Interviewer: The target is an acyl carrier protein from Bacteroidota: MEDKFLSLFREQFMETDIAAINHNTEFRTIGEWSSLLALCVIAMVDENYGVKLSDVDMKSCTRVADIYSIVSSRS

The starting nanobody, numbered sequentially along its chain, is: QVQLVESGGGLVQAGGSLRLSCGASGTGVSIRRGGWYRQASGKQRELVASITTLGIALYADSVKGRFTISRDNAKNTVYLQMNSLKPEDTAVYYCKAPLLVRGVLEFYWGQGTQVTVSS

Here is the predicted structure of the unmutated complex.
């Protein structure tokens, strides 16, 4: 997996042990996860990859790697 | 070496104001989101305010309406404007930010700046 994506994803958190966040992490189980953080991730993906993730796209994802799979397939 | 550096702490009377600043020193890393924490004597460090990569601010209930966090991207600086200060706000204030340094993202903490509010 692209180390760049994982770093950008981790950057969105303030209180989570980011070293514990990896490609297999089920991101909704992170206590800090919220609809605001989802918007931050969507904005980060658009800014860095030019991919516009929808709510449906996000709902289809469970793990961090699932998000990157969509991003990489459309960029 | 990359460090976060706070400034602006001090002694102030109740009802007064202080502005804290947090900047990154060393290499040209950017502060894209950050937060202010505080630790009063004998207590755990607590989040006071944070600002997201979208620029949206979040506050602890105890400071809403009195404190404002902001980010100046041109100066690579995060601020905490503290108004209507109370003795209960007395604490060491720490800046925290995730910084990408040589391809590795880590949280960095500042050294802390003392804020003392006297009645």
């Amino acid at each position: 997996m692209e180390d760049k994506f994982l770093s950008l994803f981790r950057e969105q958190f303030m209180e989570t042990d980011i070293a514990a966040i990896n490609h297999n992490t089920e991101f909704r189980t992170i206590g800090e996860w919220s609809s605001l953080l989802a918007l931050c991730v969507i904005a980060m993906v658009d800014e860095n990859y030019g991919v516009k993730l929808s709510d449906v796209d996000m709902k289809s994802c469970t793990r961090v790697a699932d998000i990157y799979s969509i991003v990489s397939s459309r960029s | 070496q990359v460090q976060l550096v706070e400034s602006g702490g001090g002694l102030v009377q109740a009802g007064g104001s202080l502005r804290l600043s947090c900047g990154a020193s060393g290499t040209g890393v950017s502060i894209r989101r950050g937060g202010w924490y505080r630790q009063a004597s004998g207590k755990q460090r607590e989040l006071v305010a944070s600002i997201t990569t979208l620029g949206i601010a979040l506050y602890a209930d105890s400071v809403k309406g009195r404190f404002t966090i902001s980010r100046d991207n041109a100066k690579n600086t995060v601020y905490l404007q503290m108004n209507s200060l109370k003795p209960e706000d007395t604490a060491v204030y720490y800046c925290k930010a995730p910084l990408l340094v040589r391809g590795v993202l880590e949280f960095y903490w500042g050294q802390g700046t003392q804020v003392t509010v006297s009645s």

Designer: Every structure and outcome here is computed, and none is measured.

Interviewer: What happens with histidine in place of Arg32 and valine in place of Arg33, in the binder's CDR1?

Designer: The mutant ranks lower than the starting design. His32 still touches the target's Glu11 but loses the salt bridge. Val33 stays against the target's Gln12 and Met14, but its side chain cannot hydrogen-bond to the Gln12 backbone as arginine does. Either loss could matter.

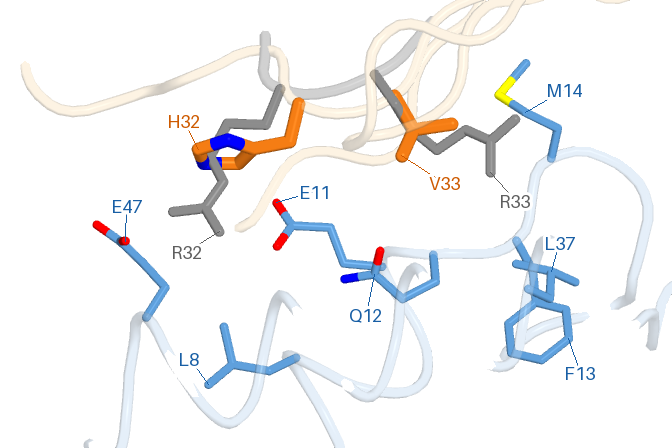
Positions 32 and 33 near Glu11, Gln12 and Met14, with old side chains gray, new ones orange and target residues blue. Throughout, dashed lines are the polar contacts of just the one model drawn; the text follows the consensus of the predictions, so the two can differ.

Interviewer: And aspartate in place of Gly35 in CDR1, with glutamate in place of Leu58 in CDR2?

Designer: That ranks far lower, and no reliable complex is predicted. In the incumbent, our best design so far, Gly35 grazes the target's Met14 and Leu58 rests on its Leu36. Putting charges beside these greasy side chains is plausibly costly.

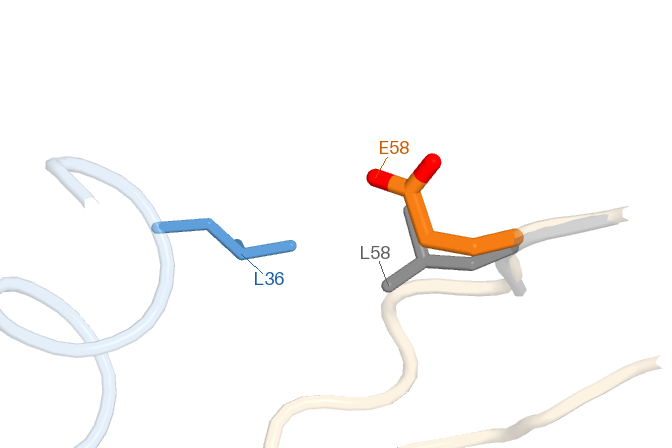
Glutamate in place of Leu58 near the target's Leu36, overlaid on the incumbent's pose.

Interviewer: What about glutamate in place of Gly34 in CDR1 and valine in place of Phe107 in CDR3?

Designer: Far lower, with the docking uncertain. Phe107 lies against the target's Phe13, Met14 and Ile18, a hydrophobic patch that valine may be too short to cover. Glutamate also adds bulk and charge where Gly34 just brushes Met14.

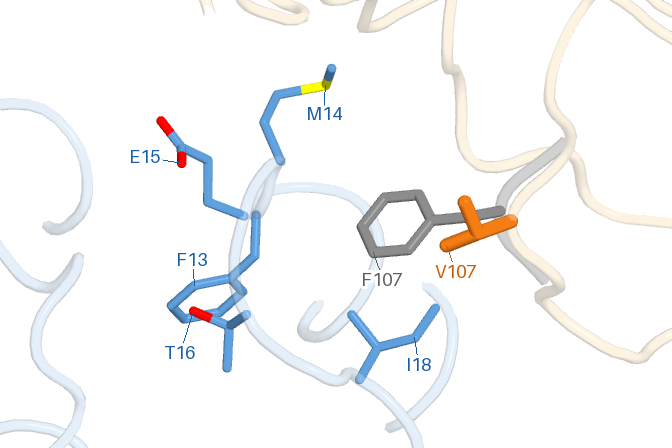
Valine in place of Phe107, overlaid on the incumbent's pose beside target residues 13 to 16 and Ile18.

Interviewer: Suppose we put tyrosine in place of both Leu54 in CDR2 and Leu105 in CDR3.

Designer: The ranking falls a long way, and the model finds no convincing arrangement. Leu54 normally sits on the target's helical Leu39, Cys40 and Ala43, and Leu105 on its Arg10, Glu11 and Ile18. A rigid ring may be too large at either site.

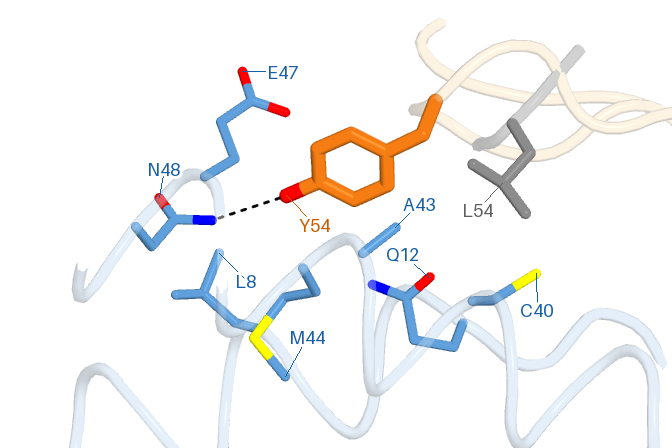
Tyrosine in place of Leu54, with target residues including Cys40, Ala43 and Met44.

Interviewer: How does proline in place of Thr53, in CDR2, fare?

Designer: It ranks lower. Threonine hydrogen-bonds to the target's Gln12 and nestles against it, whereas proline only skims Gln12 and Cys40. The missing hydroxyl is a likely cause, though proline also constrains the backbone.

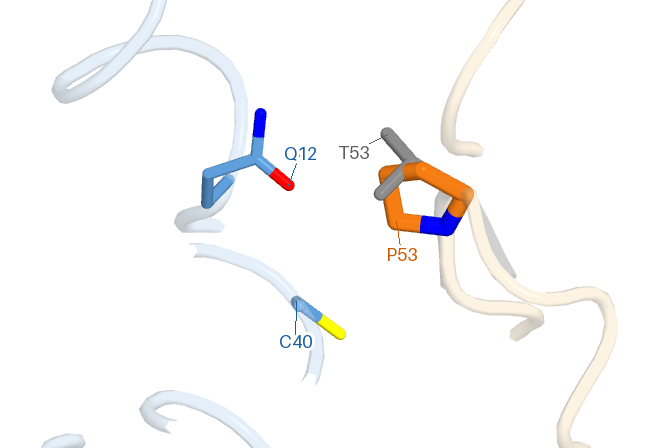
Proline in place of Thr53 near the target's Gln12 and Cys40.

Interviewer: What about proline in place of Arg33, with methionine in place of Leu100 in CDR3?

Designer: This mutant ranks higher and becomes the incumbent. Pro33 gives up the hydrogen bond to the target's Gln12 backbone and lies against Glu11 and Met14, so that bond appears dispensable. Met100, like leucine, hardly reaches the target's Ser7. Proline may steady CDR1, but the credit can't be divided.

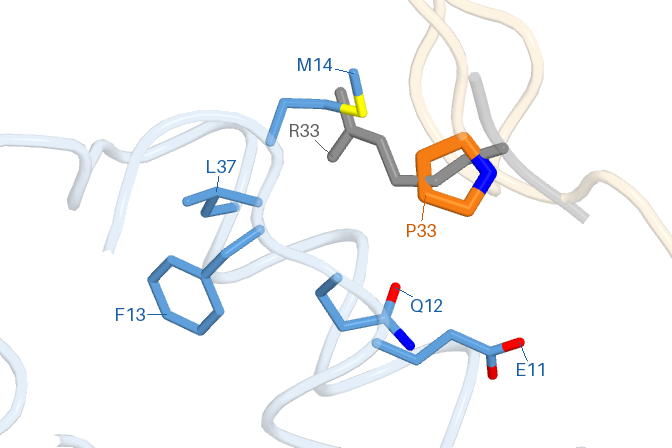
Proline in place of Arg33, with target residues including Glu11, Gln12 and Met14.

Interviewer: And proline in place of Leu54 with leucine in place of Ile56, both in CDR2?

Designer: They rank far lower, leaving no trustworthy pose. In the incumbent these positions cover the target's Leu36, Leu39, Cys40 and Ala43. Proline shortens the reach and leucine moves a branch point, and either could spoil the fit to that helix.

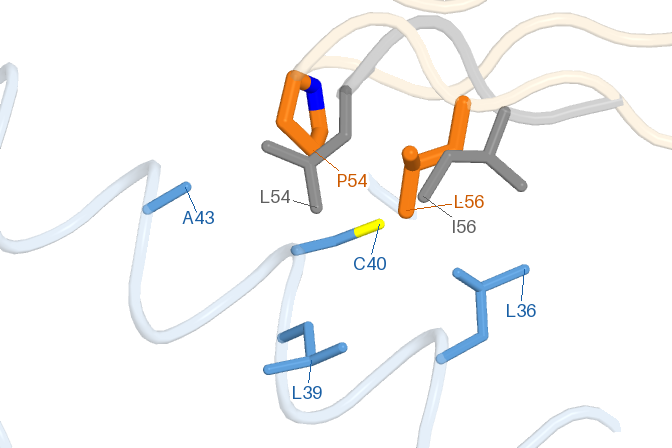
Proline at 54 and leucine at 56, with the target's Leu36, Leu39, Cys40 and Ala43.

Interviewer: What does serine in place of Gly28 do, in CDR1?

Designer: It ranks higher and is carried forward. Neither residue makes a consistent contact with the target, so the contacts don't explain the gain. Serine might restrict a flexible loop.

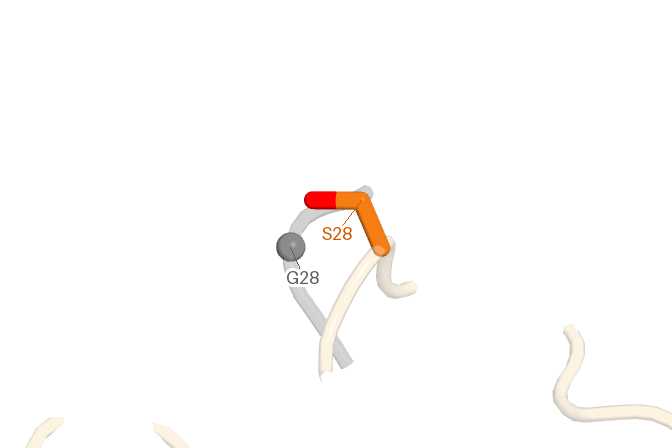
Serine in place of Gly28, with no target residue near enough to draw.

Interviewer: How about serine in place of Thr53 and proline in place of Leu54?

Designer: The pair ranks lower. Ser53 loses the hydrogen bond to the target's Gln12, and Pro54 keeps Cys40 and Ala43 but no longer reaches Leu39. The binder's Lys96 gains a salt bridge to the target's Glu15, apparently too little to compensate.

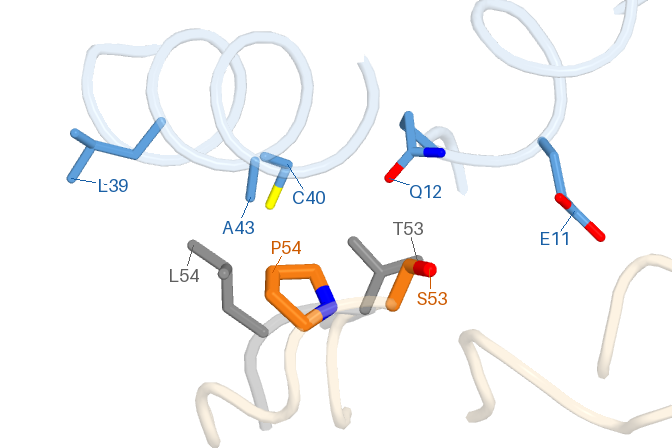
Serine at 53 and proline at 54, with target residues including Gln12, Leu39, Cys40 and Ala43.

Interviewer: And serine in place of Val29, in CDR1, with histidine in place of Phe107?

Designer: That ranks higher, and both mutations stay. Position 29 has no stable target contact either way. His107 still covers the target's Met14 and Ile18, and trades packing against Phe13 for a hydrogen bond to its backbone. A ring with a polar group may suit this loop, with its greasy side chains and accessible backbone, although Ser29 could contribute.

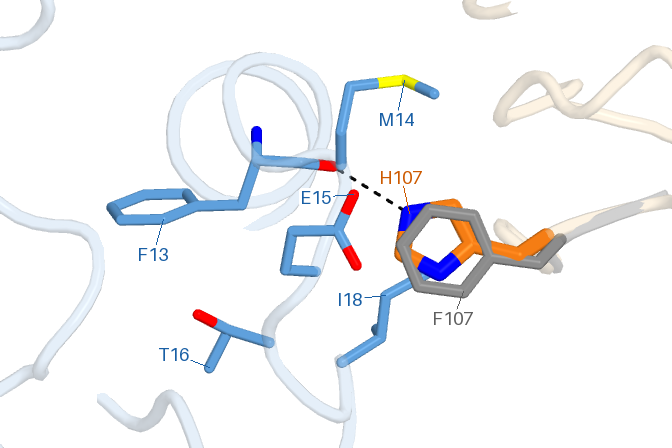
Histidine in place of Phe107 beside target residues 13 to 16 and Ile18.

Interviewer: What comes of valine in place of Pro33 and glutamine in place of Gly35?

Designer: A much lower ranking. Val33 keeps the target's Met14 but loses Glu11. Gln35 presses on Met14, which glycine only grazes, and the binder's framework Tyr37 loses contact with the target's Glu15. The added bulk may be nudging the target's loop away.

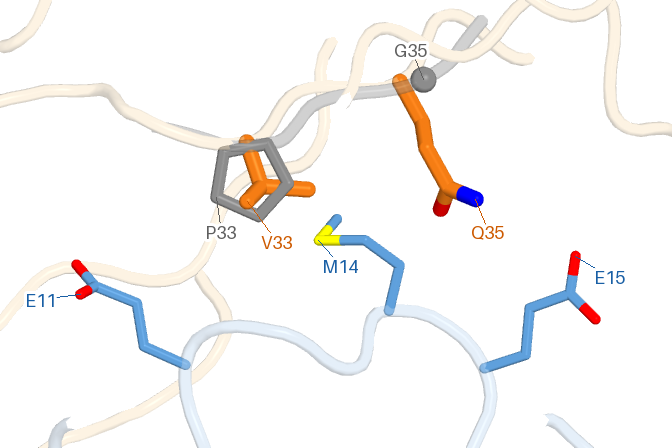
Valine at 33 and glutamine at 35, with the target's Glu11, Met14 and Glu15.

Interviewer: What about isoleucine in place of Thr53 and leucine in place of His107?

Designer: This ranks far below the incumbent. Ile53 touches the target's Gln12, Cys40 and Met44 but loses the hydrogen bond to Gln12. Leu107 loses the bond to the Phe13 backbone and only skims Phe13, Met14 and Thr16. Extra hydrophobic contact at 53 seems a poor exchange.

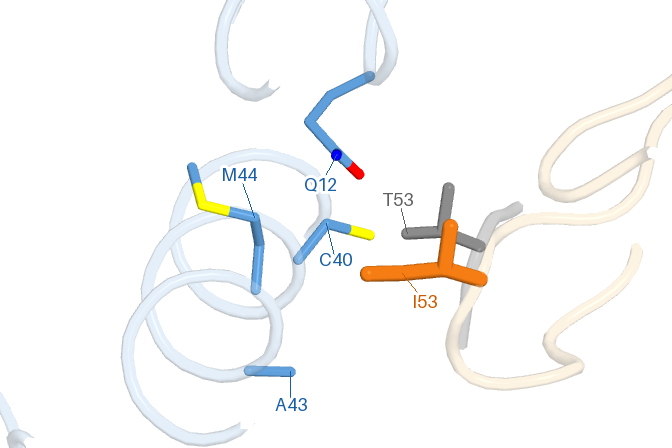
Isoleucine in place of Thr53, with the target's Gln12, Cys40, Ala43 and Met44.

Interviewer: And serine in place of Thr53 on its own?

Designer: It ranks about level, so threonine stays. Serine keeps the hydrogen bond to the target's Gln12 with less packing, suggesting that the hydroxyl matters more than the methyl. It also points to Pro54 as the trouble in the earlier pairing, though the background has since changed.

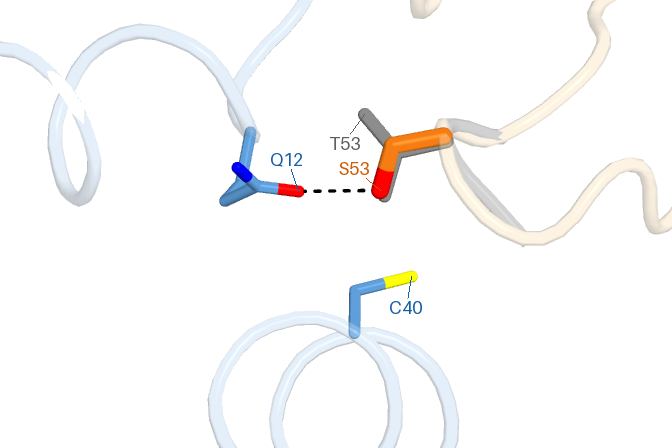
Serine in place of Thr53 near the target's Gln12 and Cys40.

Interviewer: How do lysine in place of Pro33 and tryptophan in place of Leu105 do?

Designer: They rank far lower, and the complex can't be placed with confidence. Compact Pro33, against the target's Glu11 and Met14, gives way to a long charged chain. Arginine is tolerated there in the starting design, so I suspect tryptophan more, crowding the target's Arg10, Glu11 and Ile18, but neither mutation is isolated.

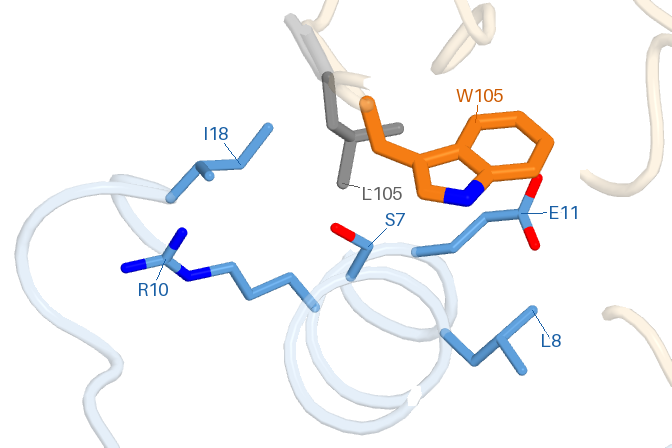
Tryptophan in place of Leu105, overlaid on the incumbent's pose with target residues including Arg10, Glu11 and Ile18.

Interviewer: What about leucine in place of both Thr53 and His107?

Designer: The mutant ranks much lower. Leu53 leaves the target's Gln12 for Cys40 and Met44, and Leu107 again makes only glancing contact with the target's loop. Since this and the Ile53 mutant share Leu107, neither shows what a hydrophobic residue at 53 costs alone.

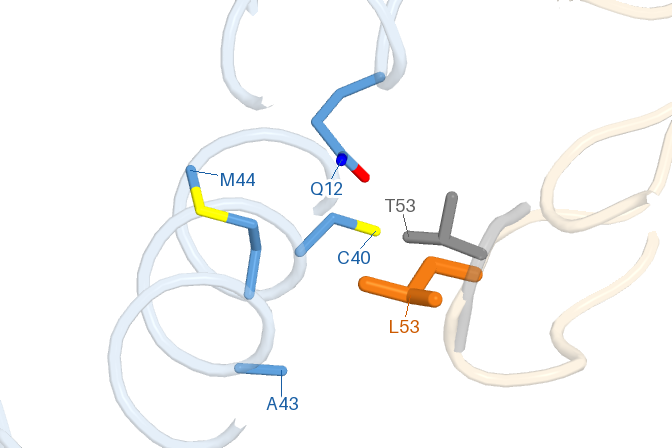
Leucine in place of Thr53, with the target's Gln12, Cys40, Ala43 and Met44.

Interviewer: And valine in place of Leu105 with tyrosine in place of His107?

Designer: This ranks higher and takes over as incumbent. Tyr107 lies against the target's Phe13, Met14, Thr16 and Ile18, and hydrogen-bonds to the backbone of Glu15 and Thr16 instead of Phe13. Val105 keeps the target's Arg10 and Glu11, exchanging Ile18 for Ser7. The smaller residue may leave room for the larger ring, so the two could work together.

The rest shifts too. The binder's Met100 settles onto the target's Leu8 and Glu11, and Pro33 moves from Glu11 to Gln12, while Thr52 loses its packing on Cys40 and Thr53 its packing on Gln12.

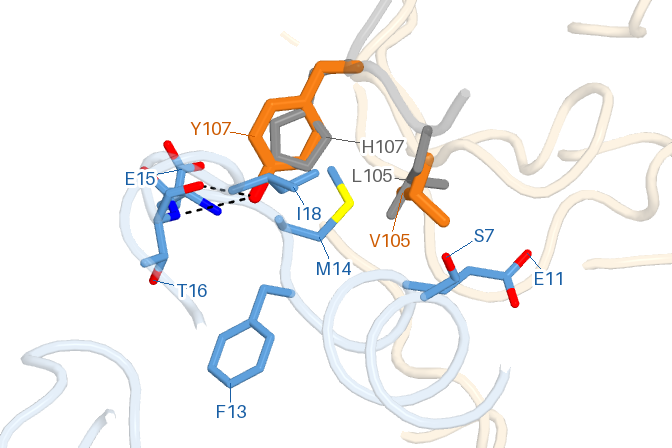
Valine at 105 and tyrosine at 107, with target residues including Ser7, Glu11, Phe13, Met14, Thr16 and Ile18.

Interviewer: What happens with histidine in place of Arg32 and lysine in place of Gly34?

Designer: It ranks far lower, with no dependable binding pose. In the incumbent, Arg32 forms a salt bridge with the target's Glu47, which the shorter, mostly neutral histidine is unlikely to keep. Lysine may also crowd the target's Met14.

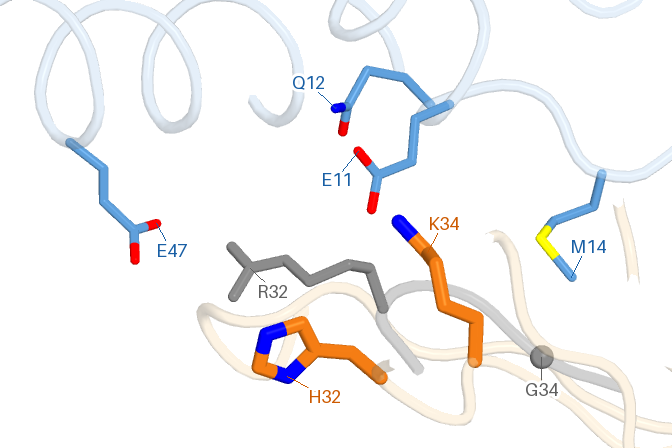
Histidine at 32 and lysine at 34, with the target's Glu11, Gln12, Met14 and Glu47.

Interviewer: And alanine in place of Gly34 with phenylalanine in place of Val105?

Designer: Far lower as well. Ala34 grazes the target's Met14 just as glycine does, while Phe105 keeps Ser7 and Glu11 but loses Arg10. The binder's Pro33, Pro98 and Met100 lose contact with Gln12, Glu11 and Ser7 respectively. Meanwhile its Arg32 pairs with Glu11, and Thr52 and Thr53 regain their earlier packing. The ring may be shifting the whole binder, though losing glycine could also matter.

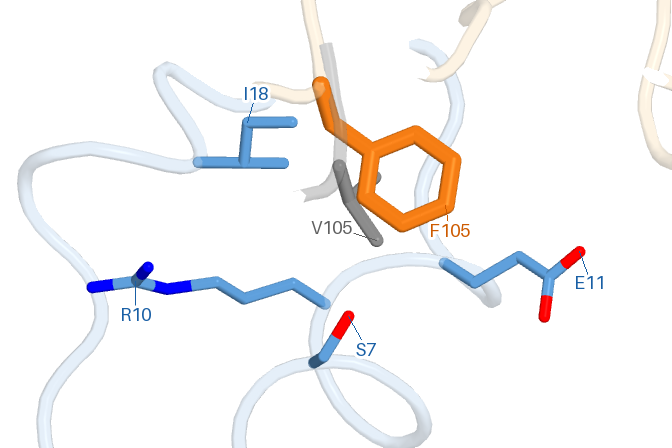
Phenylalanine in place of Val105, with the target's Ser7, Arg10, Glu11 and Ile18.

Interviewer: What about histidine in place of Gly34 and leucine in place of Gly103, in CDR3?

Designer: That mutant ranks a long way lower. Gly103 makes a backbone hydrogen bond with the target's Ser7, whereas Leu103 loses it and touches Asp3. His34 still only brushes the target's Met14. Either glycine may permit a backbone shape that other residues resist.

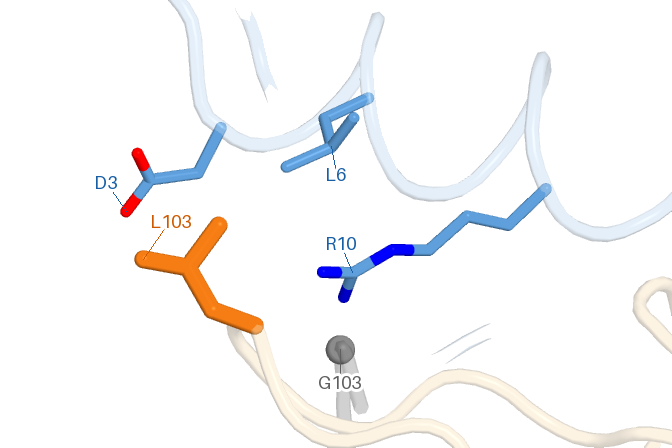
Leucine in place of Gly103 near the target's Asp3, Leu6 and Arg10, with the incumbent overlaid on the new pose.

Interviewer: Which design comes out on top?

Designer: The one carrying Ser28, Ser29, Pro33, Met100, Val105 and Tyr107. It ranks far higher than the start, with a confidently predicted interface: QVQLVESGGGLVQAGGSLRLSCGASGTSSSIRPGGWYRQASGKQRELVASITTLGIALYADSVKGRFTISRDNAKNTVYLQMNSLKPEDTAVYYCKAPLMVRGVVEYYWGQGTQVTVSS

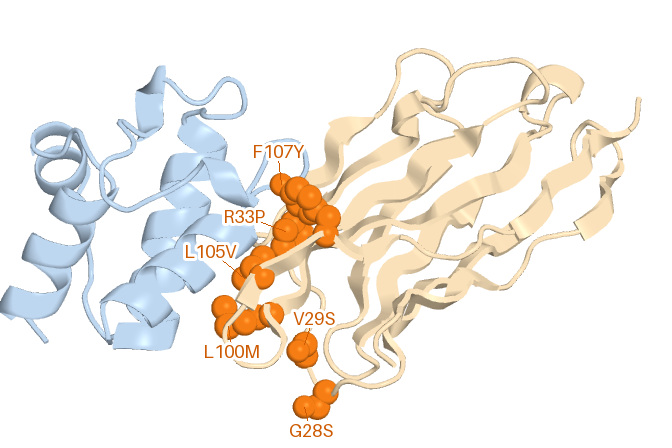
The final complex, with the target pale blue, the binder pale orange and side chains that differ from the start as orange spheres.

Interviewer: So what does this target want from a binder?

Designer: The predictions favor a ring at binder position 107, over the target's Phe13, Met14 and Ile18, ideally with a polar group that reaches the loop backbone, as tyrosine has. They favor a modest aliphatic residue at 105 against the target's Ser7, Arg10 and Glu11, with Met100 and Gly103 along the same helix.

In CDR2 they favor a small hydroxyl side chain at 53 for the target's Gln12, and hydrophobic Leu54 and Ile56 over its Leu36, Leu39 and Cys40. The best model also sets Pro33 against Gln12 and Met14, and meets the acidic Glu47 with Arg32, and Glu15 with Lys96 and Tyr37. Ser28 helps without steady contact.

They disfavor proline at 53 or 54, aromatics at 105, valine or leucine at 107, and replacing the glycines at 34, 35 or 103. Most of those warnings come from paired mutations, so they are patterns rather than verdicts on single residues.